# Side-chain replacements in a minibinder for a SEC-C motif domain protein

Our target was the SEC-C motif domain protein from Sulfurimonas.

Target sequence: MCICGNDLDFNECCGPVIEQKKAAQTPDELMRSRYSAYVLANGEYLVYSSAAQNRYMNDITLIEEFSNSVKWLGLNVLHVKIDSVEFKAYYRDNEGIKVLHEKSNFIKENGLWKYADGELYNSKIERNESCPCGSGKKYKKCCGK

Starting minibinder: SMIRRLKSKVLKGEGDDLTEEELLLVKKFAEDRIKAGINVFVMQFALDRTLILLKKIEERRNQ

Structure prediction before any mutation:
Amino acid sequence: MCICGNDLDFNECCGPVIEQKKAAQTPDELMRSRYSAYVLANGEYLVYSSAAQNRYMNDITLIEEFSNSVKWLGLNVLHVKIDSVEFKAYYRDNEGIKVLHEKSNFIKENGLWKYADGELYNSKIERNESCPCGSGKKYKKCCGK
Amino acid sequence: SMIRRLKSKVLKGEGDDLTEEELLLVKKFAEDRIKAGINVFVMQFALDRTLILLKKIEERRNQ
């Protein structure tokens, strides 16, 4: 199973995209590759896969420090549209399990999908949803006790 | 730069020695980037940590 949660091996899913051996064909594929790059703390790919206007503003070191300071738990894609993906990324830090809920917008630059910007939503981990830790239990009976 | 150093300390969990003024700089930087839609993932994380540290300073002041 890929880091992004697809039922494919990483080397047949996000790996070739991150290594730039193939281009992401959709915003969904790009977003998944960027999530996997966060888990791998690959700041260079995260800068590369951003729209050009944003590359000069990105900080590879800060991205990698953030990524290494948390334990990534998983990705849940909620909505896929032609130019955007809405998703929840789950991670654990010293304060507990957190959810980052974002609608990411994408543009094409020279035929390649790039991350343009994002909108954040306030979200909670619901008591009855599957626990983000992957135990197979409901959150309330696992990490939410 | 100073703002880069401050952001790094906050992201690493090493921000307990930062002053209120330094934390307010990180807060404003993160808020501006989020409003612009730039690096919102990393910036929201930095903002959350910064707010926790600012709350600790406020609590110590009220003791």

Nothing was measured in a lab: every structure and outcome here came from a computer prediction.

## Step 1: R33I and F45Q

We began with R33I in the binder's second helix and F45Q in its third. The starting design, our current lead, had no reliable placement on the target, so its contacts were unknown. Against it, the pair was predicted to do worse and was dropped. The variant could not be placed either, leaving no contacts to explain why.

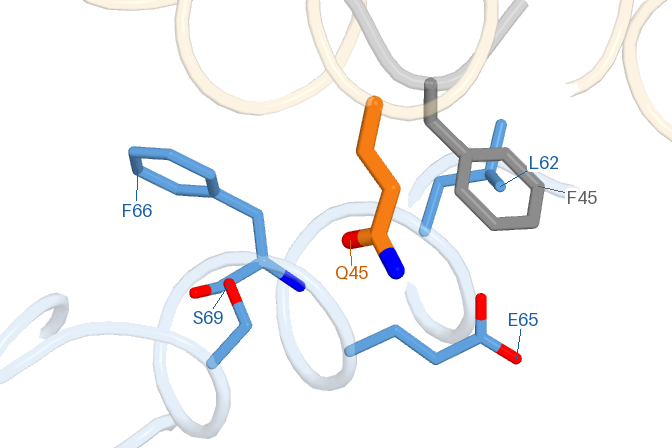
F45Q near target L62, E65, F66 and S69, with the old binder overlaid on the new pose, the old side chain gray, the new orange and target residues blue. The close-ups each come from a single predicted structure, whose polar contacts are dashed; the text follows the consensus of the predictions, so the two can differ.

## Step 2: A36E and R49K

Next came A36E in helix 2 and R49K in helix 3, again with no known contacts to compare. Grafting them onto the current lead left its predicted grip about the same. E36 grazed target D117, while K49 formed a salt bridge with target D93 and a hydrogen bond to N94. Repulsion from the target's nearby K98 may have offset those attractions. Neither replacement was kept.

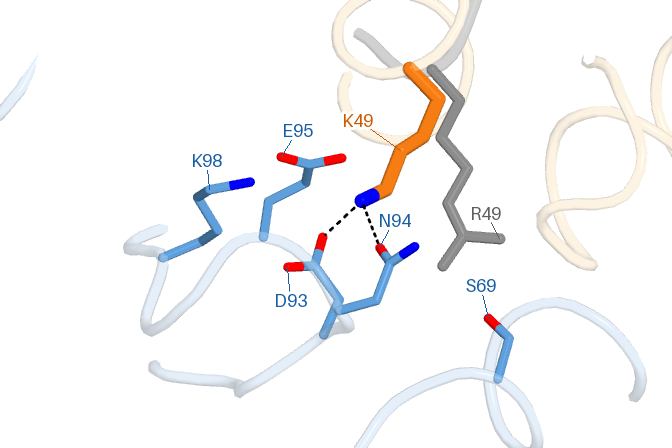
R49K beside target D93, N94 and K98.

## Step 3: F41L

F41L exchanged a helix 3 ring, its partners still unknown, for a smaller, branched side chain. Carrying it, the binder was expected to attach less firmly, so F41 stayed. No trustworthy pose emerged to show what had been lost.

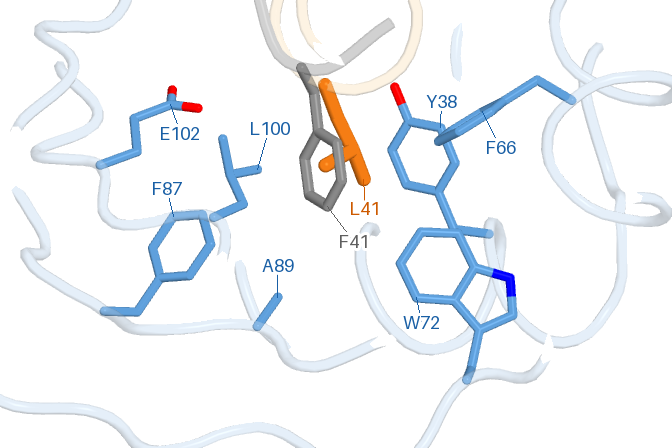
F41L among target Y38, F66, W72, F87 and L100.

## Step 4: L11I

In helix 1 of the still unplaced binder, L11I moved a side-chain branch closer to the backbone. The sequence containing it was predicted to bind far more tightly and became the current lead.

Now we had a credible pose. I11 rested against target L62, E65 and F66, with a backbone hydrogen bond to S69. Since leucine and isoleucine are equal in size and similarly greasy, shape probably made the difference.

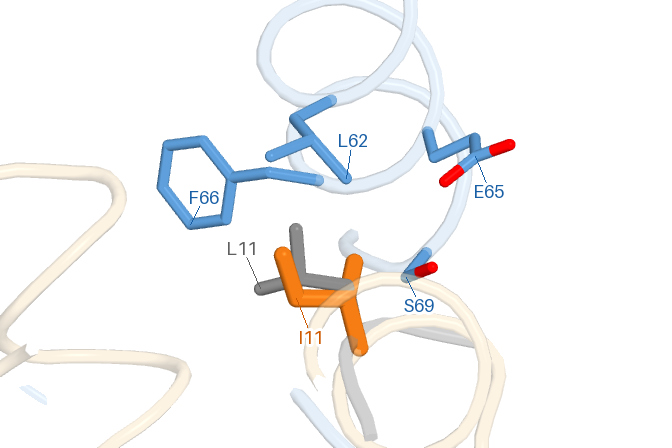
L11I beside target L62, E65, F66 and S69.

## Step 5: K7A and K55R

K7A shortened a helix 1 lysine that lay against target L62, and K55R replaced a helix 3 lysine with no lasting target contact. The variant's predicted affinity came out ahead, making it the current lead.

A7 only brushed L62, and R55 found no steady partner. Elsewhere, contacts rearranged: binder N39 met target I63, for example, while binder V40 left target E102. Trimming the lysine may have let the binder settle differently, but neither replacement was tested alone.

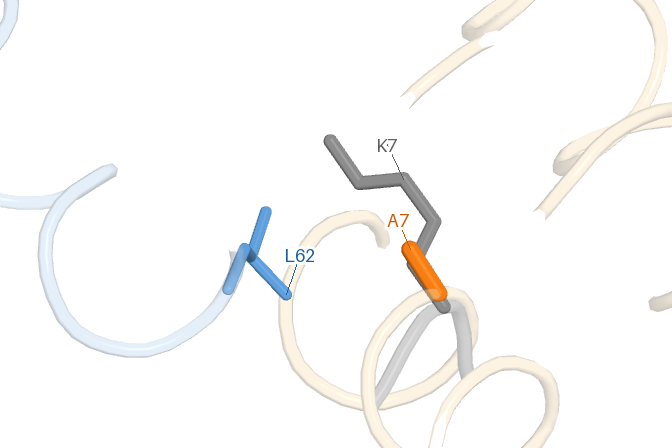
K7A next to target L62.

## Step 6: F41L and V42R

F41L and V42R changed neighbours in helix 3. F41 had occupied a pocket of target Y38, F66, F87, A89 and L100, while V42 had covered target L62, I63 and F66. Relative to the current lead, the computed result was far worse, and both were discarded.

The binder no longer had a dependable pose. Leucine had already fared poorly alone, and pushing a charged arginine onto a hydrophobic patch plausibly added to the damage.

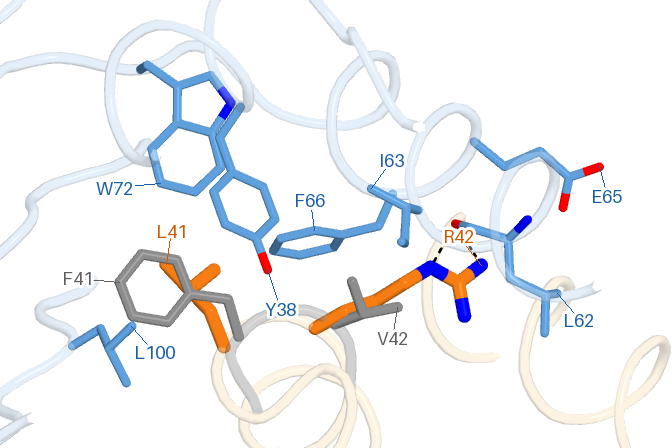
F41L and V42R with target Y38, L62, I63, F66 and L100.

## Step 7: I38T and F41Y

I38T altered a binder loop residue that touched target N54 and Y56, while F41Y added a hydroxyl to the ring in the pocket. Putting both into the current lead greatly loosened its modelled grip, so neither stayed.

T38 retained only Y56. Y41 hydrogen-bonded to target E102 and reached L120, but lost F87 and A89. The hydroxyl may have drawn the ring away from those hydrophobic residues, although the loop replacement could share the blame.

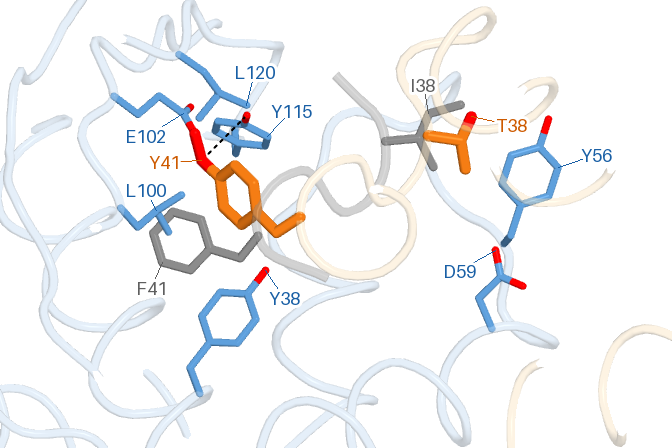
F41Y and I38T with target Y38, Y56, L100, E102 and L120.

## Step 8: V40M

V40M lengthened a helix 3 residue that leaned on target L120. With it, the binder was predicted to attach about as firmly as before. Methionine reached target G118 as well as L120, but the extra contact apparently added little, and valine remained.

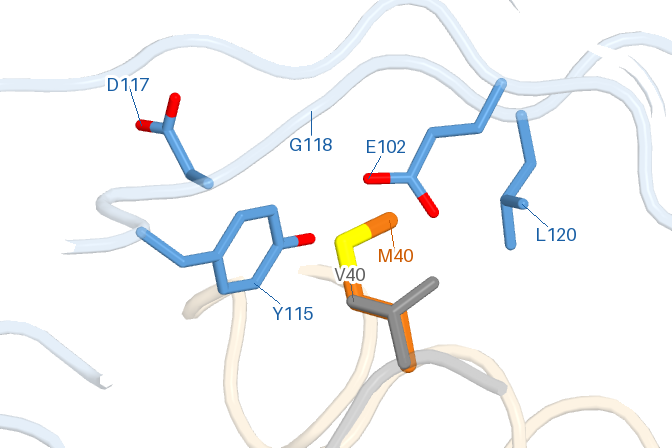
V40M near target G118 and L120.

## Step 9: K12E

K12E reversed the charge of a helix 1 residue lying against target E65. This sequence was predicted to bind more loosely and was set aside. E12 still touched E65, but two negative charges now sat close together, and their repulsion was the likely cost.

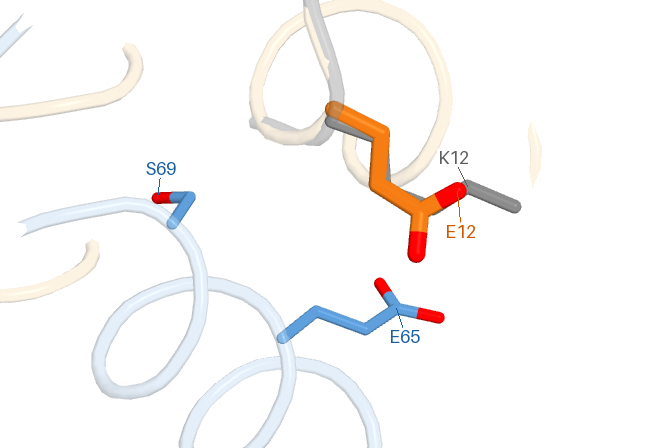
K12E beside target E65 and S69.

## Step 10: K12M and F45Y

K12M removed the charge beside target E65, and F45Y modified a helix 3 ring that contacted target F66, S69, V70 and Y91. In computed affinity, the variant fell behind the current lead and was not kept.

M12 stayed against E65, while Y45 traded S69 for target D93. Binder R49 even gained a salt bridge to D93. Losing the lysine's charge or making the ring more polar might have outweighed that gain.

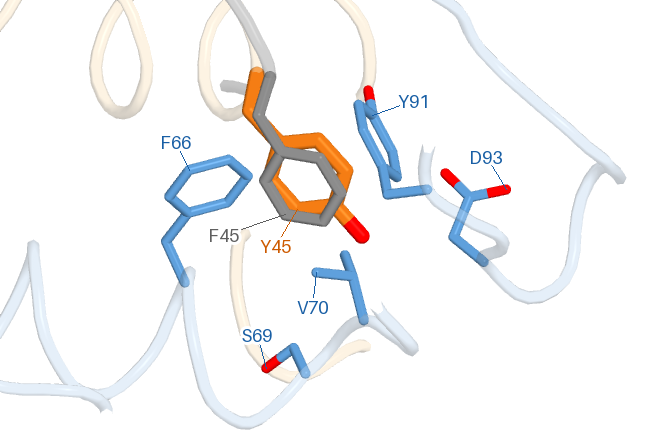
F45Y among target F66, S69, V70, Y91 and D93.

## Step 11: N39V

N39V replaced a binder loop asparagine that hydrogen-bonded to target D59 and touched I63. Next to the current lead, the prediction was far worse, so N39 stayed.

Valine touched both target residues, but its side chain could offer no hydrogen bond. Covering a carboxylate without supplying a polar partner was probably costly, and the branched valine may also have suited the loop's shape poorly.

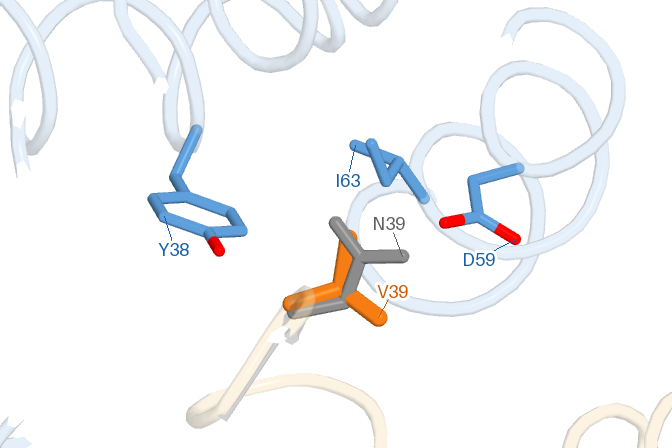
N39V near target Y38, D59 and I63.

## Step 12: V40Y and R49T

In helix 3, V40Y enlarged the residue on target L120, and R49T shortened one that skimmed target D93 and N94. Adding them to the current lead sharply weakened its predicted hold, and both were dropped.

Y40 kept L120 and hydrogen-bonded to the backbone of target G118, while T49 had no stable partner. Binder A36 and I38 lost target N54, and binder I11 lost its bond to target S69. The bulky ring may have nudged the binder out of place, though R49T could also have contributed.

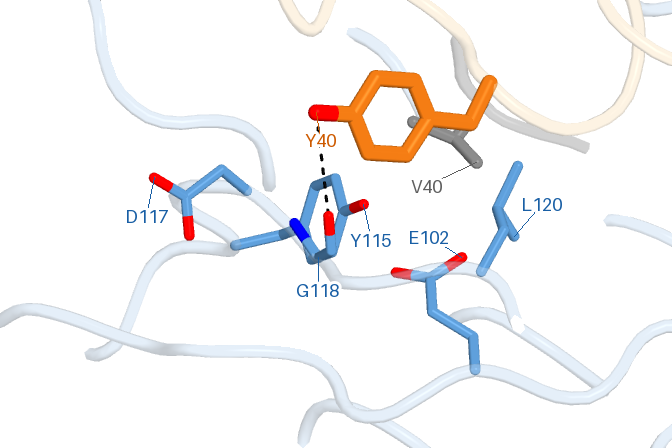
V40Y near target D117, G118 and L120.

## Step 13: I11K and F41Q

I11K changed the binder's contact with target L62, E65 and F66, and F41Q changed the ring in the aromatic pocket. Carrying both, the binder was expected to attach far less firmly, and the current lead stood. No reliable pose remained, presumably because two hydrophobic anchors had become polar at once.

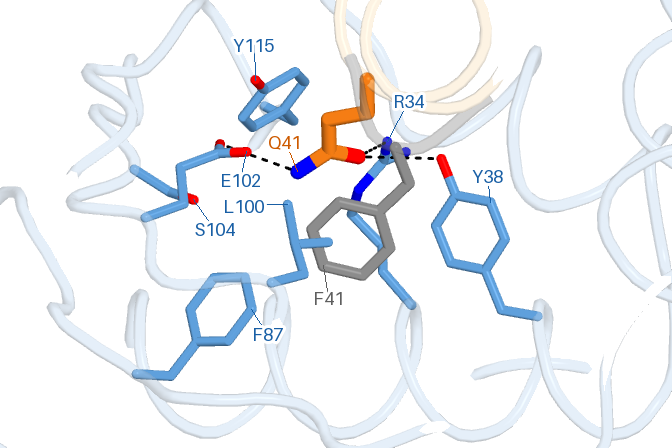
F41Q with target Y38, F87, L100 and E102.

## Step 14: R4Y and F41W

R4Y replaced a helix 1 arginine that touched target L62, hydrogen-bonded to N58 and formed a salt bridge with D59. F41W enlarged the ring in the pocket. The sequence containing both was predicted to bind more tightly and became the current lead.

Y4 lay against target N58 and L62 and hydrogen-bonded to D59. W41 kept target Y38, F66, F87 and L100, exchanged A89 for W72, and hydrogen-bonded to E102. Unlike tyrosine, then, tryptophan reached E102 without giving up F87. That fit may have outweighed losses elsewhere, including binder N39's bond to target D59, but we could not separate it from the effect of Y4.

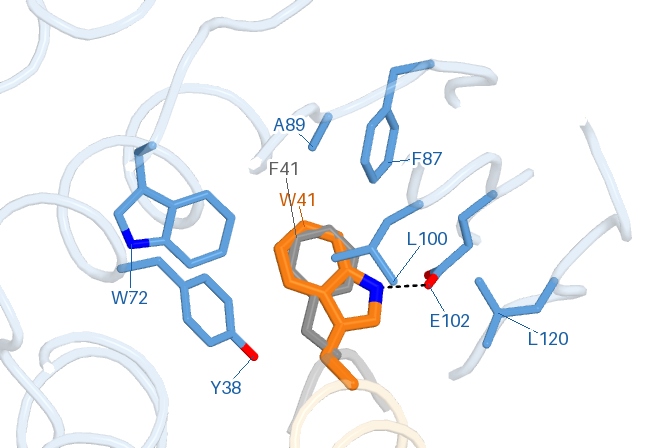
F41W among target Y38, W72, F87, L100 and E102.

## Step 15: V40E

V40E introduced an acid where the binder's valine now only grazed target L120. Its predicted affinity trailed that of the current lead, so valine stayed. E40 made only glancing contact with target G118 and L120, and binder N39 regained its bond to target D59. The contacts gave no clear explanation, though an unpaired charge beside a leucine may have been unfavorable.

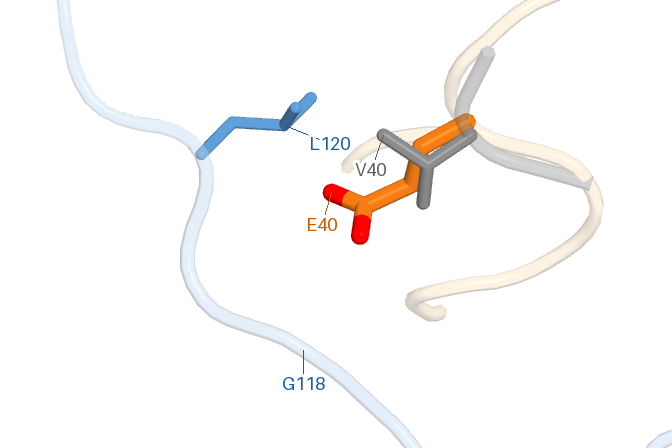
V40E beside target G118 and L120.

## Step 16: K12L and V42M

K12L replaced the lysine against target E65, and V42M lengthened the valine on target L62, I63 and F66. Compared with the current lead, the pair was computed to be worse and was left behind.

Both new side chains kept the old partners. Every variant lacking K12 had lost ground, suggesting that its positive charge mattered, although methionine might also have crowded the hydrophobic patch.

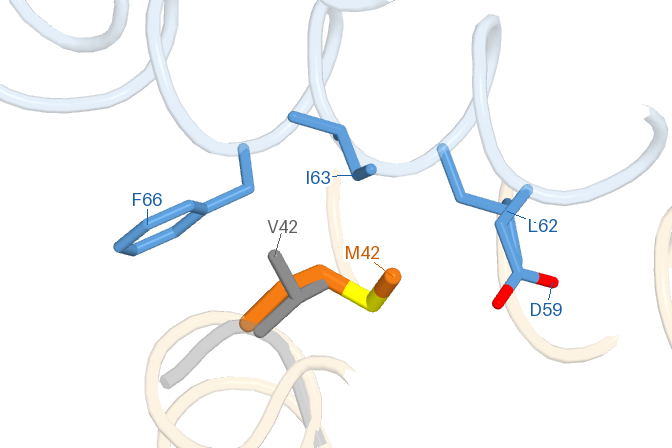
V42M with target L62, I63 and F66.

## Step 17: R33F and I52Y

R33F replaced the helix 2 arginine that formed a salt bridge with target D59, and I52Y enlarged a helix 3 residue resting on target E95. Grafting them onto the current lead loosened its predicted grip greatly, and neither was retained.

F33 had no consistent partner, while Y52 touched target N94 and E95. The whole binder shifted, with Y4 losing target N58 and D59, and S8 losing its hydrogen bond to target E65. The salt bridge may have helped hold the pose, though I52Y could also have moved it.

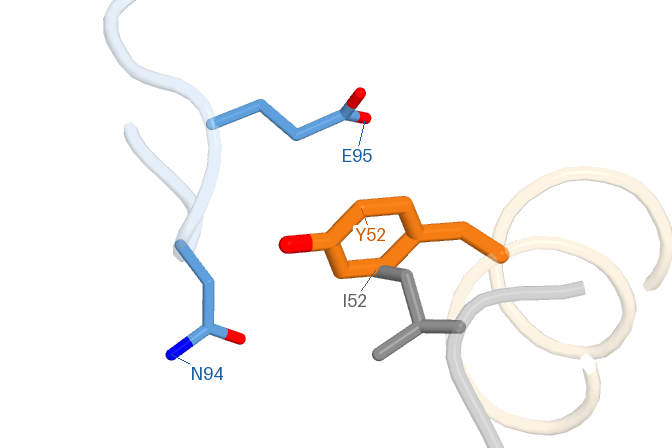
I52Y near target N94 and E95, with the old binder overlaid on the new pose.

## What the predictions favored

The best design came from step 14. It carried R4Y, K7A, L11I, F41W and K55R, and ranked far above the start, with a confidently predicted interface.

Final sequence: SMIYRLASKVIKGEGDDLTEEELLLVKKFAEDRIKAGINVWVMQFALDRTLILLRKIEERRNQ

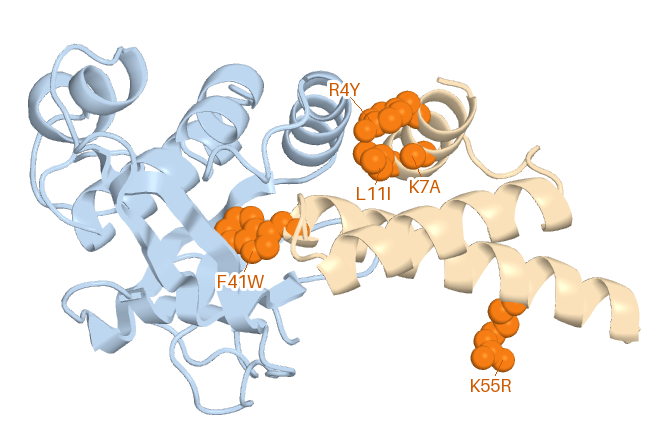
The final complex, with the target pale blue, the binder pale orange and side chains that differ from the start as orange spheres.

So what did this target want? The predictions favored hydrophobic cover around its L62 and F66, supplied by isoleucine at binder position 11, a compact valine at 42 and phenylalanine at 45. For the aromatic pocket, they favored a large, mostly nonpolar ring at binder position 41, with tryptophan doing best in the company of Y4.

Around that core, they favored partners for the target's acids: binder K12 beside E65, and binder R33, N39 and Y4 around D59. Binder position 40 accepted valine or methionine.

The things to avoid, by these predictions, were an acid at binder position 12 or 40, valine at 39 and leucine at 41. Paired replacements also cautioned, less directly, against charged or strongly polar side chains at 11, 41 and 42, tyrosine at 40 or 41, and removing the positive charge at 12 or 33.